Target, a tetratricopeptide repeat protein from Actinomycetes (possibly one domain of it): LASAYESAGDPGRAIPLYEATLTDSKRVLGPDHPHTLTSRNNLASAYRSAGDLGQAIPLLEATLTDSQRVLGHDHPNTLMSRNNLASAYWSAGDLGQAIPLYEAALTDSQQVLGHDHPTTEIIRSNLDSVRST

Starting binder, a 122-residue nanobody: QVQLQESGGGLVQAGGSLRLSCAASGTIYRDSVMGWYRQAPGKERELVASISGRGVTKYADSVKGRFTISRDNAKNTVYLQMNSLKPEDTAVYYCAVVQFLSFALSELKRYWGQGTQVTVSS

Predicted starting complex, target first:
């Protein structure tokens, strides 16, 4: 259901559903479970899109910290979490934090996943877009 | 998906002013960045000014103090107020939007308008 609101471009209606999903995932799977970390990233993306960077950024910072501890720095989900945090900084206008984070994530993604991996392509494309704005 | 329509270009004497407008159709997210670029004959397209959904602005050095970018989120419209125009400002001006493909995907896409001619005569 939250996916349907996502497709319709309605983060305001998606946020309560993502909040409920996260609450359930914490209760059922625990706060550190990879599916719970994914739920945290999804909620943060909805907050970012709605312009609520005051909620998005702290959630992404905490999610990255936990993902690094649980999954490791080089795990694909951690690389995407680094990309998502950089994207929130960019949305906030903080290029000084966004660009170095994208650059580090791109470097690590190239080494771990390869230049042609879809994750590496996303990070590279995002960094290129950010630099030209 | 996103379509951009510029208006407000034209011919103006040096020292004059113009105001460019660009209306976006489709879904424009609050985390998007809207901007103006220009391309003079024989030159590469360059950023003139950009503005985030939160109002954070950036300007090329060549236009600081003369141009002002602003954004009306309710109308999905970005404006460029161009004062103290110089012949060197002559170019085709392009509106652009950079935003994520959807609110859940962290993949950015850039959309361009068709451009509007600004000509500054001496």
């Amino acid at each position: 259901l939250a996916s349907a609101y996502e497709s319709a471009g309605d983060p305001g209606r998606a946020i309560p559903l993502y909040e409920a999903t996260l609450t359930d995932s914490k209760r059922v799977l625990g706060p550190d479970h990879p599916h719970t970390l994914t739920s945290r990233n999804n909620l943060a993306s909805a907050y970012r899109s709605a312009g609520d960077l005051g909620q998005a950024i702290p959630l992404l910072e905490a999610t990255l910290t936990d993902s690094q501890r649980v999954l490791g720095h080089d795990h694909p989900n951690t690389l995407m979490s680094r990309n998502n945090l950089a994207s929130a900084y960019w949305s906030a206008g903080d290029l000084g934090q966004a660009i170095p984070l994208y650059e580090a994530a791109l470097t690590d993604s190239q080494q771990v996943l390869g230049h042609d991996h879809p994750t590496t392509e996303i990070i590279r494309s995002n960094l290129d877009s950010v630099r030209s704005t | 998906q996103v379509q951009l329509q510029e208006s407000g270009g034209g011919l103006v004497q040096a020292g004059g002013s113009l105001r460019l407008s660009c209306a976006a159709s489709g879904t424009i997210y609050r985390d998007s960045v809207m901007g103006w670029y220009r391309q003079a004959p024989g030159k590469e397209r360059e950023l003139v000014a950009s503005i985030s959904g939160r109002g954070v602005t950036k300007y090329a050095d060549s236009v600081k103090g003369r141009f002002t970018i602003s954004r009306d989120n309710a109308k999905n419209t970005v404006y460029l107020q161009m004062n103290s125009l110089k012949p060197e400002d002559t170019a085709v001006y392009y509106c652009a939007v950079v935003q994520f493909l959807s609110f859940a995907l962290s993949e950015l896409k850039r959309y361009w308008g068709q451009g509007t001619q600004v000509t500054v005569s001496s």

The site lay mostly on the target's helices, from Tyr5 and Glu6 through Arg48, Ser49 and Trp90 to Ile122, Asn126 and Ser129. It also took in loop residues such as Gly9, Gly93, Ser132 and Thr133. Numbering runs sequentially along each chain and follows no antibody scheme.

All structures and binding effects described here were computed, and none was measured. Each candidate carried one swap and was compared with the reference, the best design up to that point.

## Candidate 1: Leu108 to Thr

Leu108, in the binder's CDR3, lay against the target's Trp90, Asn126 and Ser129, with a backbone hydrogen bond to Asn126. Swapping it for Thr was predicted to be tolerated, and the reference stayed. Thr kept the Trp90 contact and the backbone bond while adding hydrogen bonds to Asn126 and Ser129, which may have offset its smaller nonpolar surface.

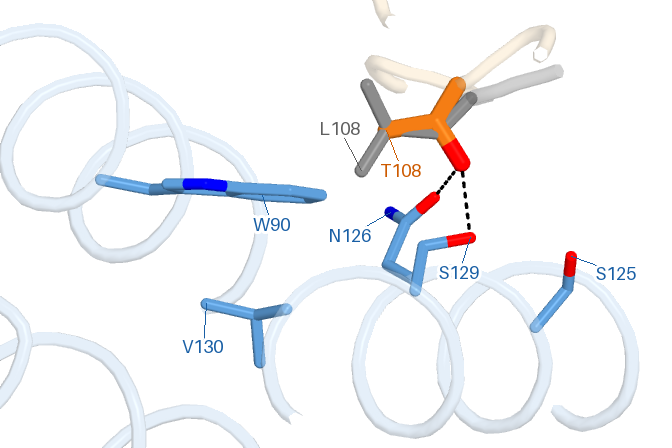
Leu108 to Thr near the target's Trp90, Asn126 and Ser129, with the old side chain in gray, the new one in orange and target residues in blue. These views use one predicted model apiece and draw its polar contacts as dashes; the text goes by what most predictions agree on, which may be fewer bonds.

## Candidate 2: Tyr29 to His

In CDR1, Tyr29 rested on the target's Gly9. With His there, computed binding held level, and the swap was not kept. His only grazed the target's Glu6, suggesting that the Gly9 contact contributed little.

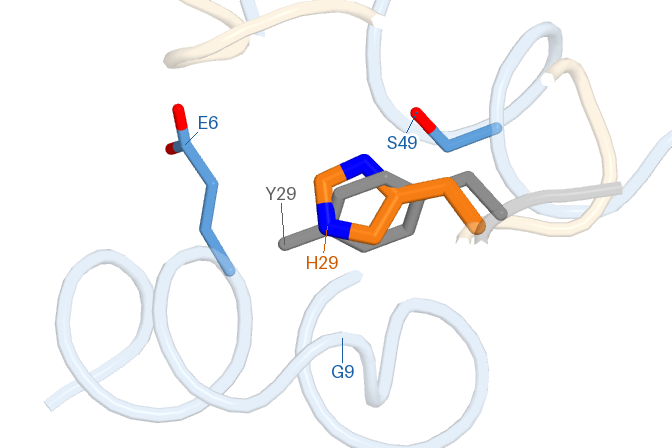
Tyr29 to His, with the target's Glu6, Gly9 and Ser49.

## Candidate 3: Ser106 to Asn

Ser106 of CDR3 hydrogen-bonded to the target's Asn84 and, through its backbone, to Asn83 and Asn126. The Asn candidate ranked about even with the reference and did not replace it. Its amide bonded to the target's Ser45, Arg48 and Asn84, while the Asn83 bond disappeared. Extra polar bonds may have gained little because they replace bonds to water.

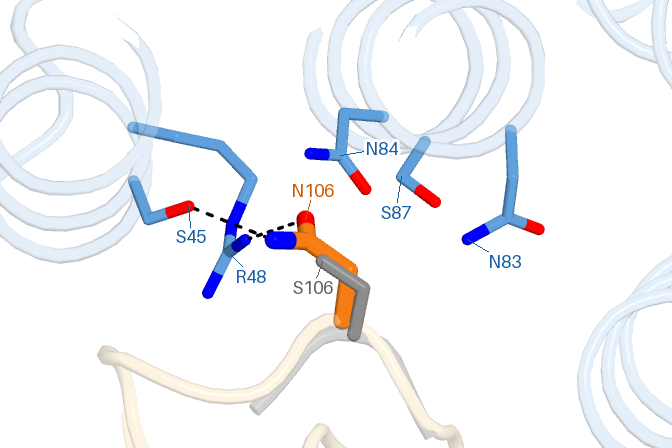
Ser106 to Asn, with the target's Ser45, Arg48, Asn83 and Asn84.

## Candidate 4: Glu107 to Gly

The binder's neighboring Glu107 leaned on the target's Ile122. Computed binding went down when it became Gly, which hardly reached Ile122 or Asn126. Removing the side chain probably left Ile122 less covered and may have loosened the loop.

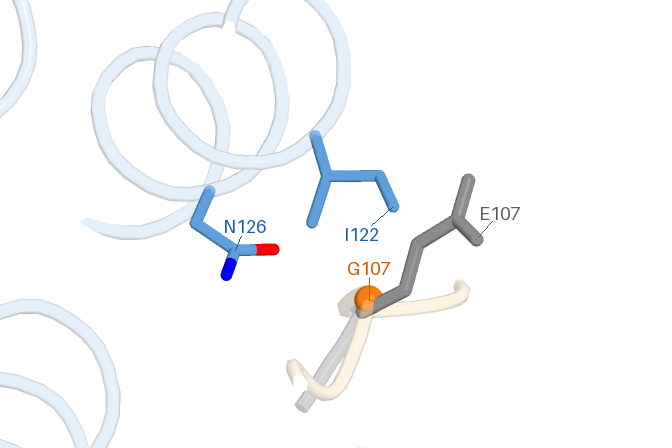
Glu107 to Gly, with the target's Ile122 and Asn126.

## Candidate 5: Lys58 to His

Lys58, in CDR2, donated a hydrogen bond to the backbone of the target's Thr133. His was predicted to be tolerated, with no gain to carry forward. It gave up that bond and settled against the target's Leu95, apparently an even trade.

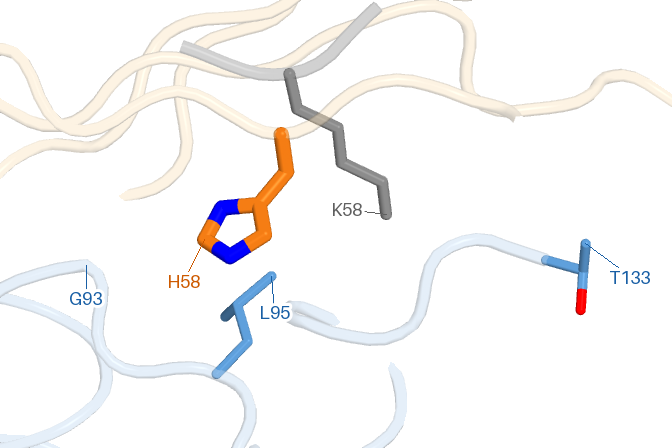
Lys58 to His, with the target's Gly93, Leu95 and Thr133.

## Candidate 6: Arg54 to Tyr

Also in CDR2, Arg54 lay along the target's Leu53. The candidate with Tyr ranked lower. The ring only skimmed the target's Gly51, Leu53 and Ser91, and the binder's Arg30 and Asp31 lost their packing against Ala50 and Arg48, respectively. A long, flexible side chain seemed to fit this edge better than a rigid ring.

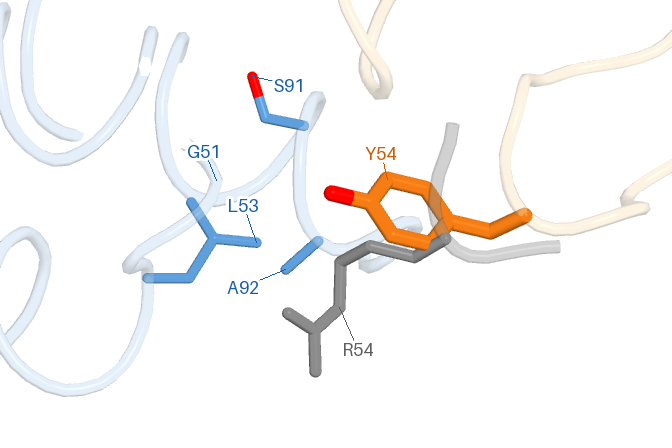
Arg54 to Tyr, with the target's Gly51, Leu53 and Ser91.

## Candidate 7: Ser52 to Thr

Ser52 of CDR2 made only glancing contact with the target's Ser91. The swap to Thr was predicted to be advantageous, and this candidate became the reference.

Thr itself merely brushed the target's stretch from Trp90 to Gly93. Elsewhere, the binder's Asp31 gained a backbone hydrogen bond to Ser91 and its Lys58 met Leu95, although Ser106 lost its bond to Asn83. The benefit may have been indirect, with the branched side chain settling the nearby loops.

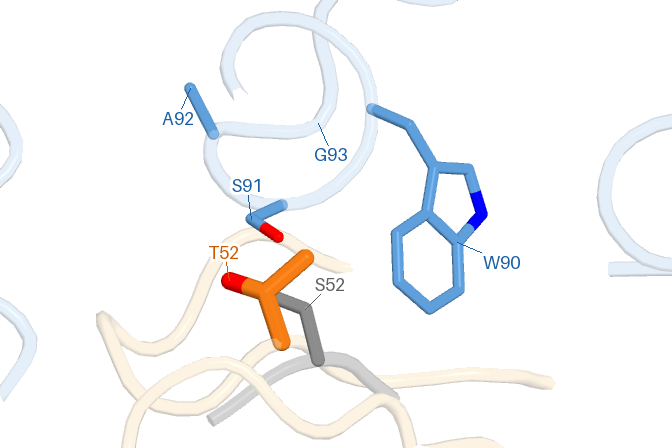
Ser52 to Thr, with the target's Trp90, Ser91, Ala92 and Gly93.

## Candidate 8: Leu105 to Ile

Leu105, in CDR3, had no consistent contact with the target. Exchanging it for Ile sent computed binding down. Ile made no lasting contact either. The binder's Val56 left the target's Gly93 and its Ser106 regained the bond to Asn83, but these shifts did not clearly explain the result.

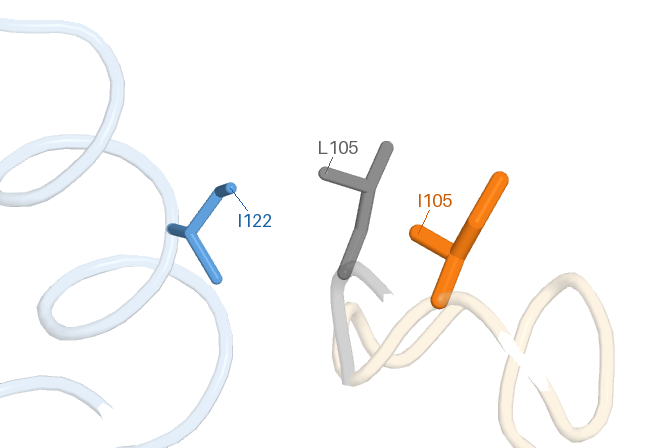
Leu105 to Ile, with the target's Ile122.

## Candidate 9: Asp31 to Leu

Asp31 of CDR1 sat against the target's Arg48 and Ser49, forming a salt bridge with Arg48 and a backbone hydrogen bond to Ser91. Leu was predicted to be severely damaging.

It touched the target's Arg48, Gly51, Leu53 and Ser91, but both the salt bridge and the backbone bond were gone. The binder's Arg30 also lost a backbone bond to Ser49. Nonpolar contact apparently could not replace a negative charge paired with Arg48.

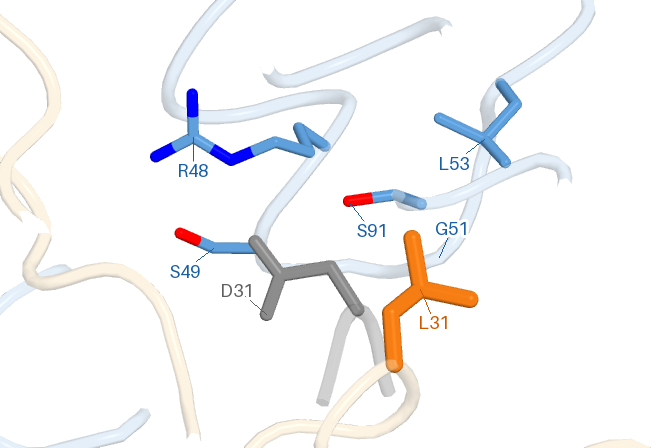
Asp31 to Leu, with the target's Arg48, Ser49, Gly51, Leu53 and Ser91.

## Candidate 10: Phe103 to Met

The ring of Phe103, in CDR3, nestled among the target's Glu6, Pro11, Ala46 and Ser49. With Met, the candidate ranked lower. Met kept to the same patch and reached Gly9 and Ala14, but lost Glu6. Its flexible chain probably filled this largely nonpolar pocket less snugly than a flat ring.

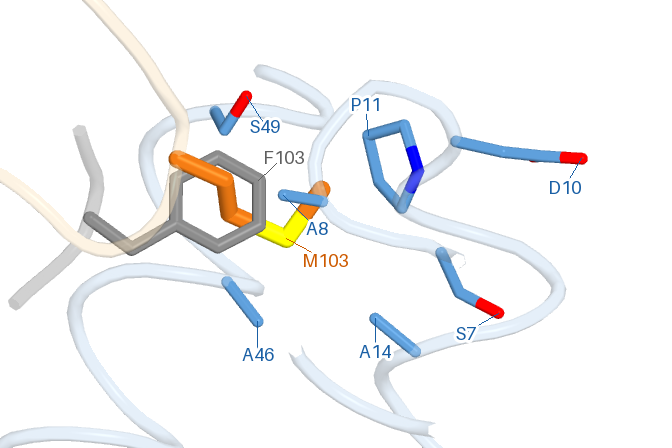
Phe103 to Met, with the target's Pro11, Ala14, Ala46 and Ser49.

## Candidate 11: Arg110 to Gln

Arg110, late in CDR3, hydrogen-bonded to the target's Ser132 and the backbone of Ser129. Swapping it for Gln was predicted to be damaging. Gln bonded only to Ser129, probably lacking the reach and the multiple donors that let Arg span both serines.

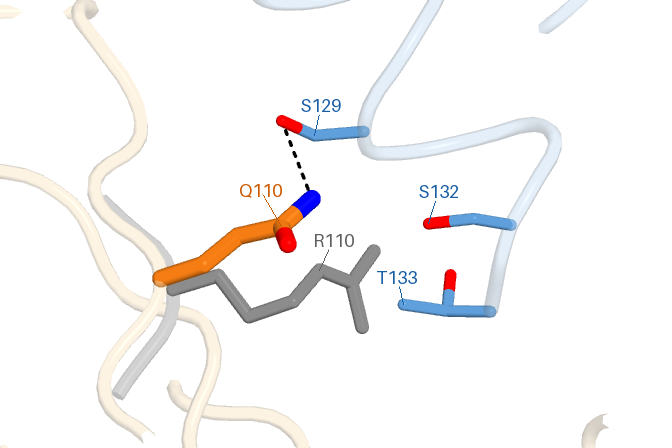
Arg110 to Gln, with the target's Ser129, Ser132 and Thr133.

## Candidate 12: Phe103 to Tyr

This swap added a hydroxyl to the binder's Phe103, still seated among the target's Glu6, Pro11, Ala46 and Ser49. Computed binding went down sharply. Tyr lost those contacts and instead met the target's Tyr18 and Ser45, with a backbone hydrogen bond to Ser45. The pocket likely had neither room nor a partner for the hydroxyl. Taken with Met, this suggested that both shape and nonpolar character mattered.

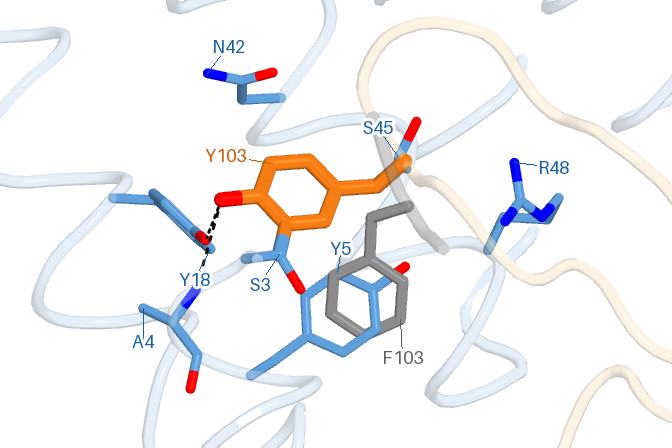
Phe103 to Tyr, with the target's Tyr5, Tyr18, Ser45 and Arg48.

## Candidate 13: Ser106 to Pro

In the reference, the binder's Ser106 hydrogen-bonded to the target's Asn84 and, by its backbone, to Asn126. With Pro, computed binding went up, making this candidate the new reference.

Pro gave up the Asn84 bond, kept the one to Asn126 and pressed against the target's Met80 and Ile122. The gain came even though the binder's Arg30 lost contacts with Ser49 and Ala50. Since Asn had made no difference here, nonpolar contact and a stiffer loop were probably worth more than side-chain hydrogen bonds.

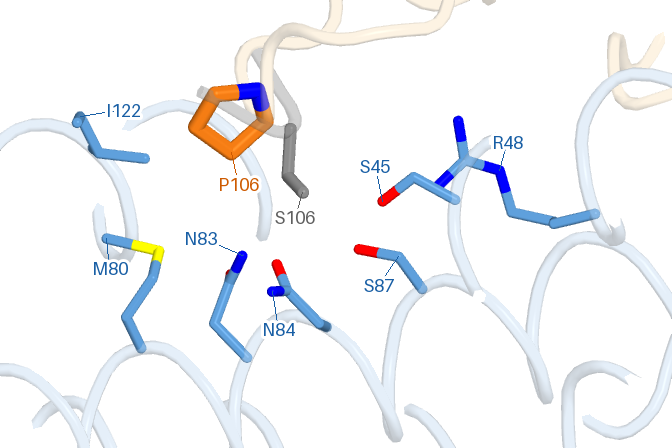
Ser106 to Pro, with the target's Met80, Asn83, Asn84 and Ile122.

## Candidate 14: Val33 to Ile

Val33 of CDR1 rested on the target's Trp90. The candidate carrying Ile ranked far lower. Ile still touched Trp90, so the contacts offered no explanation, though its extra carbon may have crowded a tight fit.

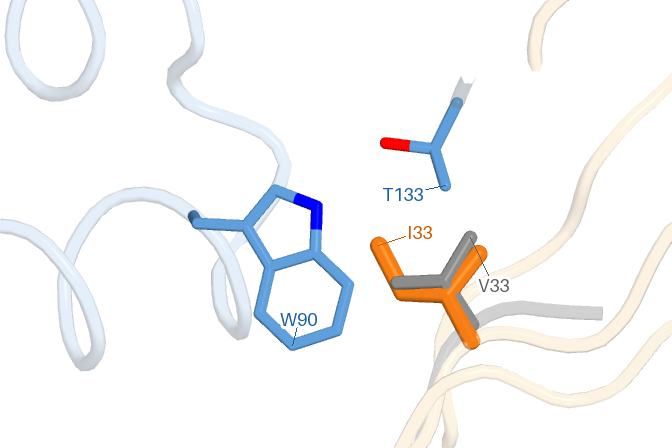
Val33 to Ile, with the target's Trp90 and Thr133.

## Candidate 15: Leu105 to Ile

The binder's Leu105, now beside Pro106, still had no stable target contact when it was swapped for Ile. The change was again predicted to be damaging. Ile found no partner, and although Arg30 recovered its contacts, the binder's Phe103 lost a backbone bond to Arg48 and Pro106 came off Ile122. Branching close to the backbone may have altered the shape of CDR3 in both candidates.

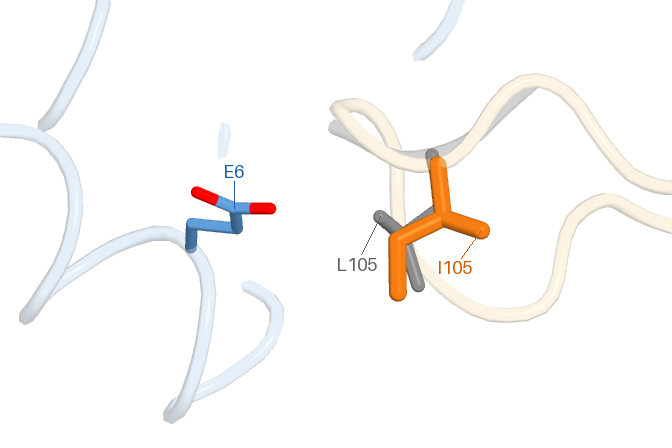
Leu105 to Ile, with the target's Glu6.

## Candidate 16: Ser102 to Gly

Ser102, in CDR3, made no persistent contact with the target. With Gly in its place, computed binding went down. Gly scarcely met the target's Glu6 and Arg48. The binder's Thr27 and Tyr29 gained contacts, while framework residues Tyr37 and Leu47 lost theirs with the target's Ser132 and Thr133. A more flexible loop may have let the whole nanobody shift.

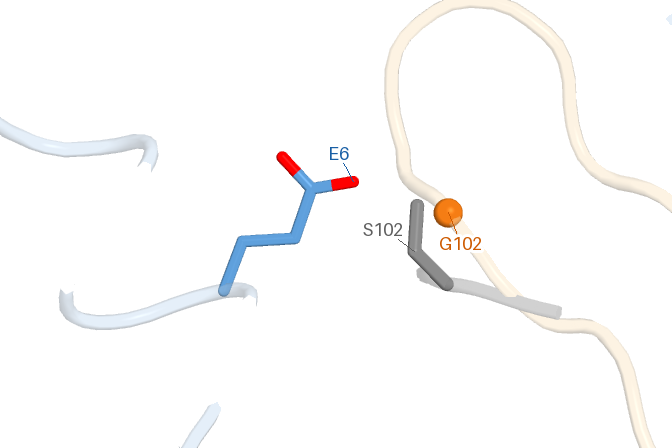
Ser102 to Gly, with the old binder laid onto the new pose and the target's Glu6 shown.

## The resulting design

The best design was candidate 13, which carried Ser52 to Thr and Ser106 to Pro. It ranked far higher than the starting nanobody, and its interface was predicted with confidence.

Final sequence: QVQLQESGGGLVQAGGSLRLSCAASGTIYRDSVMGWYRQAPGKERELVASITGRGVTKYADSVKGRFTISRDNAKNTVYLQMNSLKPEDTAVYYCAVVQFLSFALPELKRYWGQGTQVTVSS

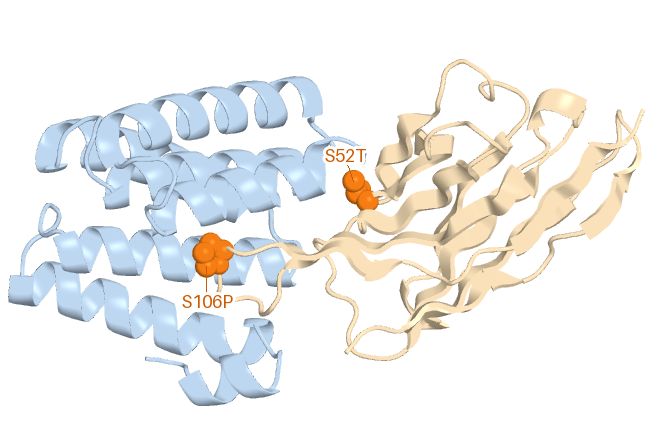
The whole final complex, with the target in pale blue, the binder in pale orange and the side chains that differ from the start as orange spheres.

## What this target wants

The predictions favored a binder with Phe at 103 in the pocket around the target's Pro11 and Ala46, an acidic Asp31 facing Arg48, and a compact Val33 on Trp90. They also favored long side chains in Arg54 against the target's Leu53, Glu107 against Ile122, and Arg110 bonding to Ser129 and Ser132. The gains came from a small branched Thr at 52 and a rigid, nonpolar Pro at 106, next to the target's Met80 and Ile122.

Binder positions 29, 58 and 108 each accepted the one alternative tried, and added hydrogen bonds at 106 or 108 brought no predicted gain. The models argued against removing the charge at 31 or 110, enlarging 33, placing Tyr at 54, or using Met or Tyr at 103. They also disfavored Gly at 102 or 107 and Ile at 105, suggesting that the shape of CDR3 mattered even where its residues made little or no contact with the target.